# Fitting a minibinder to a Chitinophaga HPt domain

The starting design is a 63-residue minibinder that rests two helices against its target, an HPt domain-containing protein from Chitinophaga.

Target sequence, possibly one domain of the protein: MISIPFDERLDTAILNRVYAGNAQYAEHIFAHYLEGIDQYLTQITVSMKNCDYKQGAITSHLLVNWMNGVGLTELQPILKTMEEQFQQGKKEDLPQSLAALTAAEKEKRPIVEAQHIRLQELLSMR

Starting design: DDDEERFVQILILMLISIVKRVKKKTKDPEEVKKEIKEAVKFVKSVGKDGINDEEIKELLKLV

Folding the sequences together gives this model.
């Protein structure tokens, strides 16, 4: 059994369960997250500004799964709060939740980047 | 329950993402079919009883 060395600052339990040692699939998902995260955050911002609550809720829900897929499960409460705020049309609360999400993701992104490089290095050693 | 649903949702999202990448990157139709089959097999192996074959078929039609 080949084990992927996941950074302990990520949720290694979910990562080990999802990927089950498949470094190629893990690398693909980490790459996708890093390539797309800014666009997803922009989509939430635009949905908030346009009062497009259905799209905002959909994007927030999708982001829960992507962030869990890179082991950022600690951000799930912020995203679930935002999804609920979109569903309920609570325009006044959304800017604060989005700022909290953005700040938390900015703090964690270097960890995801380092893990992605480690996955690429692991794959190149084969 | 919610943790298991979350786990399954991550697996489905991963499968869709891999299939889209394979179809974009790989030009040989037989190699595309092989890689998709392998990805489906992996997801079913990890997800066990939580993965519905009919749901996978429907999702793959949309990708």
């Amino acid at each position: 059994m080949i084990s992927i060395p996941f950074d302990e600052r990520l949720d290694t339990a979910i990562l080990n369960r999802v990927y089950a040692g498949n470094a190629q699939y893990a690398e693909h998902i980490f790459a996708h997250y890093l390539e797309g995260i800014d666009q997803y955050l922009t989509q939430i911002t635009v949905s908030m500004k346009n009062c497009d609550y259905k799209q905002g809720a959909i994007t927030s829900h999708l982001l829960v799964n992507w962030m869990n897929g890179v082991g950022l499960t600690e951000l799930q409460p912020i995203l679930k709060t935002m999804e609920e705020q979109f569903q309920q049309g609570k325009k006044e609360d959304l800017p604060q939740s989005l700022a909290a999400l953005t700040a938390a993701e900015k703090e964690k992104r270097p960890i995801v980047e380092a893990q992605h490089i480690r996955l690429q290095e692991l794959l190149s050693m084969r | 329950d919610d943790d298991e649903e979350r786990f399954v949702q991550i697996l489905i999202l991963m499968l869709i993402s891999i299939v889209k990448r394979v179809k974009k990157k790989t030009k040989d139709p037989e190699e595309v079919k092989k890689e998709i089959k392998e990805a489906v097999k992996f997801v079913k192996s990890v997800g066990k009883d939580g993965i519905n074959d009919e749901e996978i078929k429907e999702l793959l039609k949309l990708v």

Helix 1 makes most of the contacts. Its F7, I10, L11 and M14 gather around the target's V18, while L13 lies against the target's N65 and W66. Among its polar residues, E4 forms a salt bridge with the target's R17, R6 hydrogen-bonds to the target's Q76, and S17 and R21 to the target's H28. From helix 2, F42 covers the target's Y19, A20, N22 and Y25.

All structures and outcomes here are computed predictions, not laboratory measurements. Each candidate adds substitutions to the working design, the best so far, and is compared with it.

## The contact faces of the two helices

Given L11Y, the model expects greatly diminished binding. The binder's L11 rests against the target's V18, whereas the tyrosine candidate cannot be placed reliably. A large ring with a polar tip may fit poorly here.

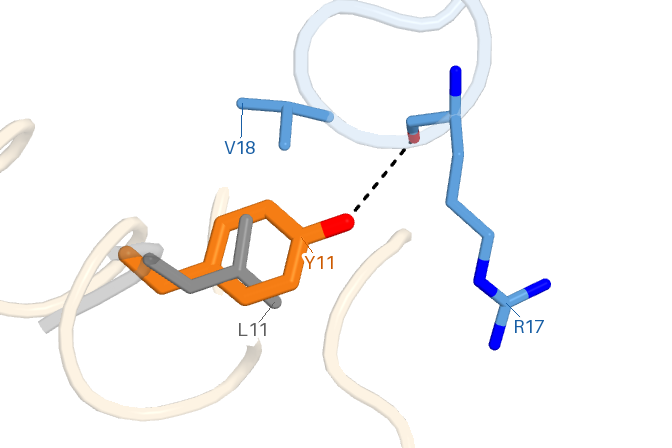
L11Y beside the target's R17 and V18, with the old side chain gray, the new one orange and target residues blue. Each close-up shows one of several predicted models, with close polar atoms joined by dashes; the description keeps to bonds found in a majority of the models.

The way I see it, L13E is a large predicted loss. Leucine offers a nonpolar surface to the target's N65 and W66, and with glutamate no dependable pose emerges. Stripping water from a charged group to lay it against tryptophan is probably costly.

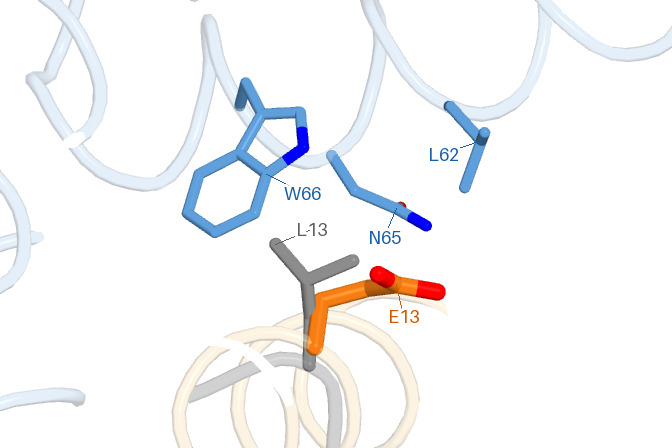
L13E with the target's L62, N65 and W66.

The model suggests that R6Q, R21T and F42Q together leave affinity far lower. They replace the binder's hydrogen-bonding partners for target Q76 and H28, along with its ring against target Y19 and Y25. The pose becomes uncertain, and no single substitution can be blamed.

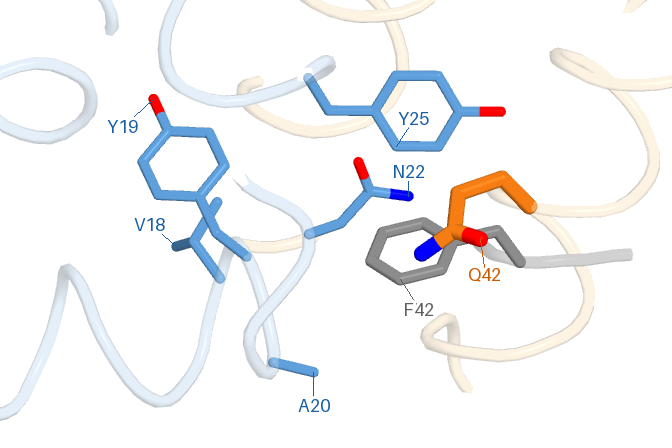
F42Q with the target's V18, Y19, A20, N22 and Y25.

I'd call Q9E with V46Y a heavy loser for predicted binding. The binder's Q9 only grazes target N65, and its V46 skims target R17, V18 and A20. Added charge or bulk could disturb these margins, but the model finds no firm placement to show which.

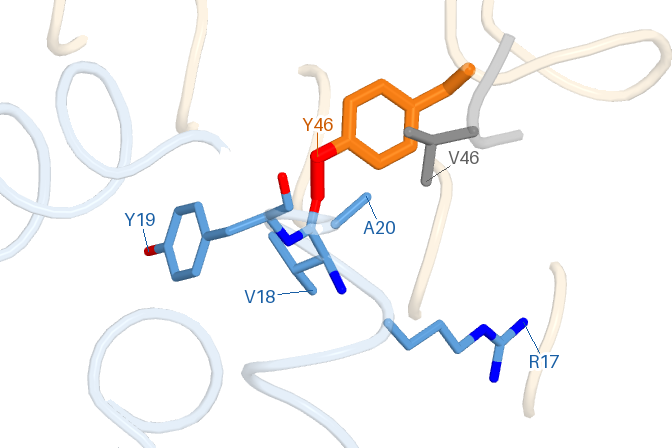
V46Y with the target's R17, V18, Y19 and A20.

Given R6K, L11E and R21F, expected binding falls sharply, again without a trustworthy pose. Lysine shortens the reach toward target Q76, glutamate brings charge beside target V18, and phenylalanine cannot reproduce the side-chain hydrogen bond to target H28. Any of these could contribute, and the starting design remains the working design.

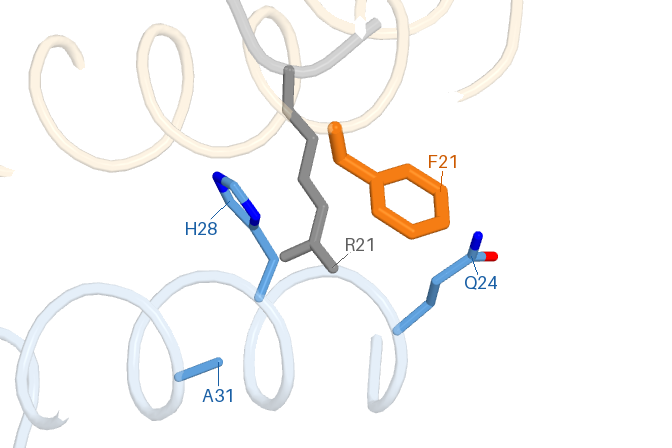
R21F, with the variant laid onto the earlier design's pose, near the target's Q24, H28 and A31.

## Beside the target's N65, H28 and V18

As I see it, Q9N is a large predicted gain, and it enters the working design. Asparagine keeps glutamine's amide on a side chain one carbon shorter. Both merely brush the target's N65, so the contacts do not explain the improvement.

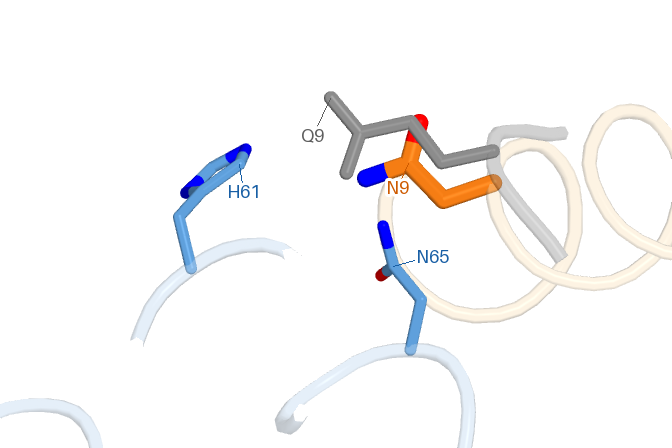
Q9N with the target's H61 and N65.

The model suggests that E4L, S17H and F42Y leave affinity much lower than before. The set removes the charge that pairs with target R17, enlarges the small residue bonded to target H28, and adds a hydroxyl to the ring near target Y19 and Y25. Crowding is plausible, but the pose is too uncertain to tell.

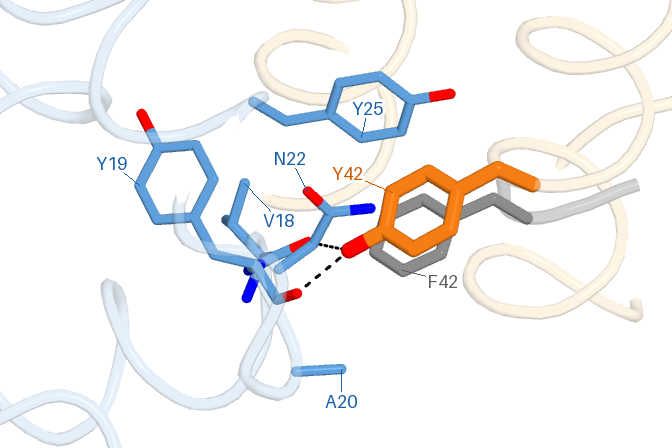
F42Y with the target's V18, Y19, A20, N22 and Y25.

I'd call F7V neutral for predicted binding, and it is not adopted. Valine reaches the same target residues as phenylalanine: I14, R17 and V18. The binder's L11 and M14 lose contact with target V18, while its I18 gains target H28. An aromatic ring seems unnecessary at position 7.

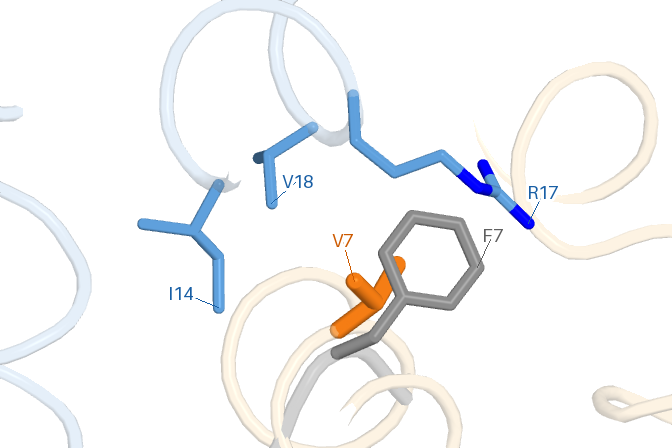
F7V with the target's I14, R17 and V18.

## Around the target's Y25 and I29

Given A39L and F42H, the model expects improved binding, and both are carried forward. Where alanine hardly reaches the target's Y25, leucine lies against it and hydrogen-bonds to it through the binder's backbone. Histidine gives up phenylalanine's contacts with target A20 and N22, keeps Y19 and Y25, and hydrogen-bonds to the backbone of target V18. A fuller nonpolar side chain and a compact polar ring plausibly suit this patch, though their effects cannot be separated.

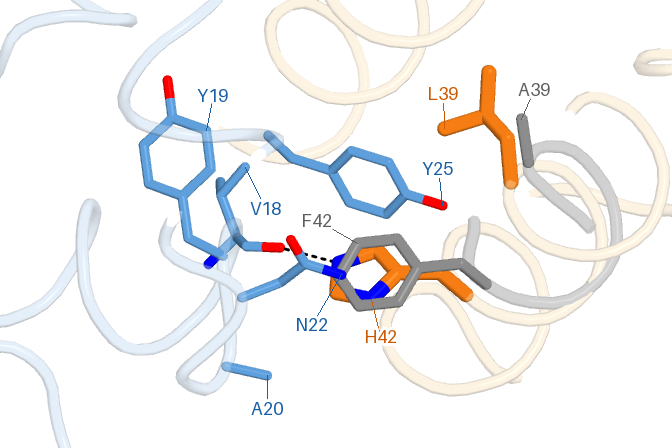
F42H and A39L with the target's V18, Y19, A20, N22 and Y25.

To my eye, F7V, S17V and G50L together are a predicted gain, and all three join the working design. The binder's V7 keeps target R17 and V18 but loses I14, and its L50 just brushes target R17. At position 17, serine's hydrogen bonds to target H28 and H32 and its contact with W66 give way to valine's contacts with target I29 and H32. The binder's R21 also gains a salt bridge with target E35. Better nonpolar packing around target I29 may help, but this candidate isolates no substitution.

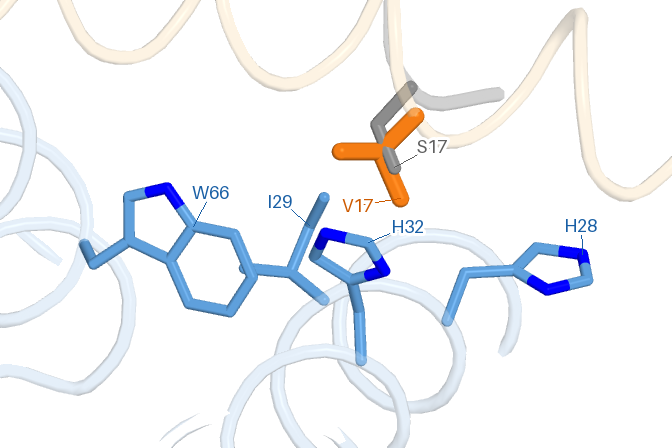
S17V with the target's H28, I29, H32 and W66.

The model suggests that M14Q with V22I leaves affinity far lower. The binder's M14 nestles among target Y19, Y25 and I29; glutamine hydrogen-bonds to both tyrosines and still meets I29. Binder position 22 has no steady target contact with either side chain. The binder's V17 loses target I29 and its I10 loses target G69, hinting at a shifted fit, but the cause is unclear.

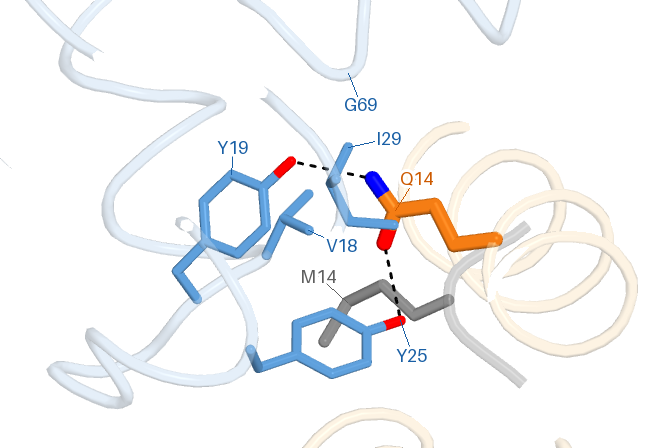
M14Q with the target's V18, Y19, Y25, I29 and G69.

## Helix 1, from the target's Q76 to its Y19

I'd call R6Y with L13E a loser for predicted binding. Tyrosine retains arginine's hydrogen bond to target Q76 but gives up target N68. Leucine sits against target I29 and W66, which glutamate only skims. Since L13E also fares badly alone, losing this nonpolar contact is the likelier cause.

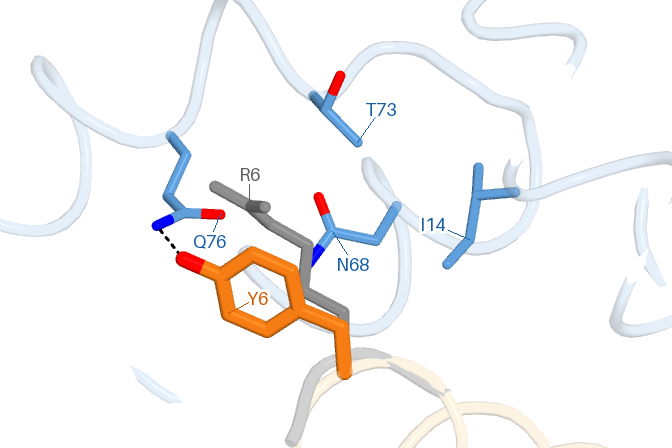
R6Y with the target's I14, N68, T73 and Q76.

Given E4M and I10F, the model expects diminished binding. By this stage binder position 4 has no steady target contact, before or after substitution. The binder's I10 fits against target I14, V18, N68 and G69; phenylalanine loses I14 and reaches Y19, I29 and W66. The binder's M14 loses target Y25, so the ring may be displacing its neighbors, although E4M could also contribute.

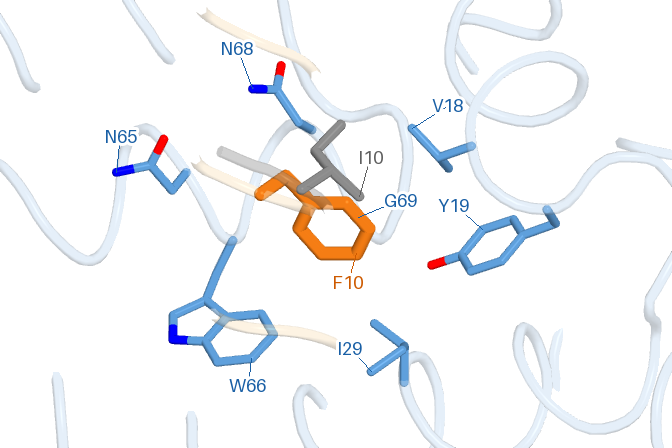
I10F with the target's V18, Y19, I29, N65, W66, N68 and G69.

The way I see it, D2E with M14Q is a non-event for predicted binding, and neither is kept. The binder's E2 reaches target Q76 with a hydrogen bond that aspartate lacks. Its Q14 keeps methionine's contacts with target Y19 and I29, loses Y25, and bonds to the backbone of target V18. Glutamine can apparently be accommodated, so the earlier drop may involve V22I or that particular pairing.

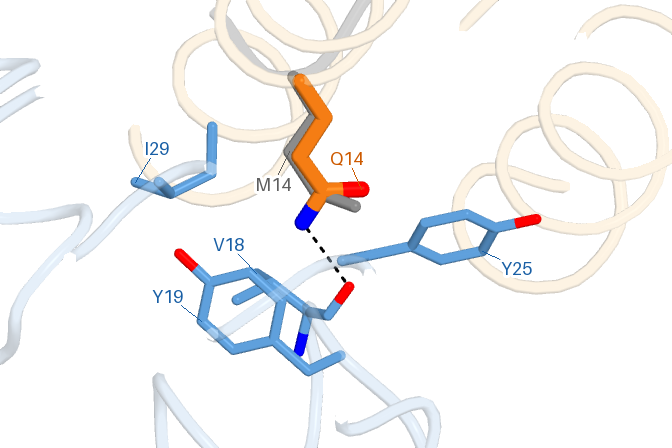
M14Q with the target's V18, Y19, Y25 and I29.

The model suggests that N9G leaves affinity about where it was, so asparagine stays. The binder's N9 now rests against target N65, which glycine scarcely reaches. That contact seems to matter little, and the earlier gain may owe more to removing glutamine than to adding asparagine.

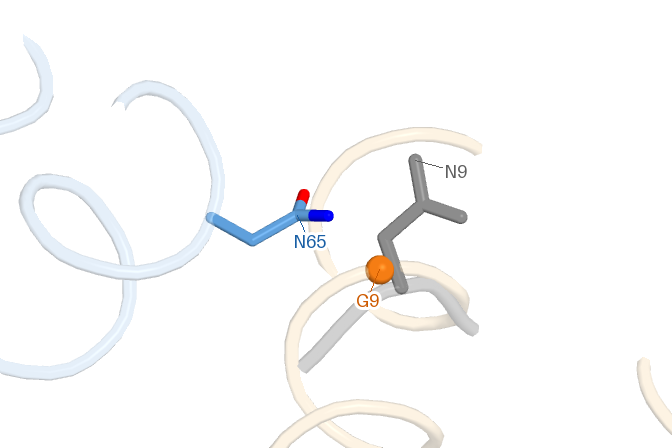
N9G with the target's N65.

I'd call R6A, M14Q and E35M together neutral for predicted binding, and the working design stands. Alanine gives up the hydrogen bond to target Q76 and only grazes target I14 and N68. Glutamine again trades target Y25 for a bond to the backbone of target V18. The binder's E35 brushes target Q24 and Y25, while methionine makes no steady contact. The arginine looks dispensable here, though opposing effects could cancel.

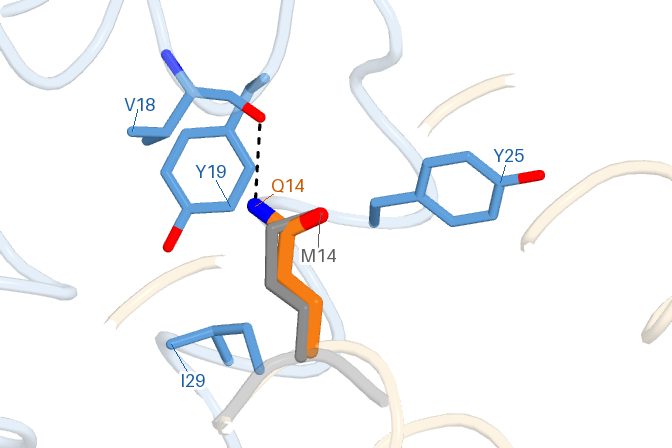
M14Q with the target's V18, Y19, Y25 and I29.

## The assembled interface

The best design carries F7V, Q9N, S17V, A39L, F42H and G50L. It is predicted to bind far better than the start, with a confidently modelled interface.

Final design: DDDEERVVNILILMLIVIVKRVKKKTKDPEEVKKEIKELVKHVKSVGKDLINDEEIKELLKLV

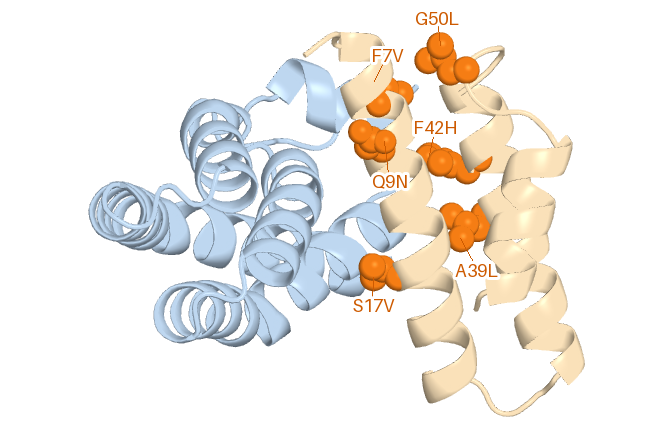
The whole final complex, with the target pale blue, the binder pale orange and side chains that differ from the start as orange spheres.

## What this target wants

The predictions favor a stripe of moderately sized nonpolar side chains along binder helix 1. V7 and I10 cover target V18, L13 meets target I29 and W66, and M14, V17 and I18 surround target I29. Position 14 can accept glutamine in some combinations, without a predicted gain. On helix 2, the favored pair is L39 and H42, which enclose target Y25 while the histidine bonds to the backbone of target V18.

At the edges, the favored design has a short side chain at position 9 beside target N65, and R21 engaging target H28 and E35. Its R6 bonds to target Q76 but appears replaceable.

The predictions argue most directly against glutamate at binder position 13 and tyrosine at 11. Larger rings at 10, 17, 42 and 46, and replacements of R21, also warrant caution, though they appear only in combinations. Extra hydrogen bonds or wider contact do not by themselves bring better predicted binding.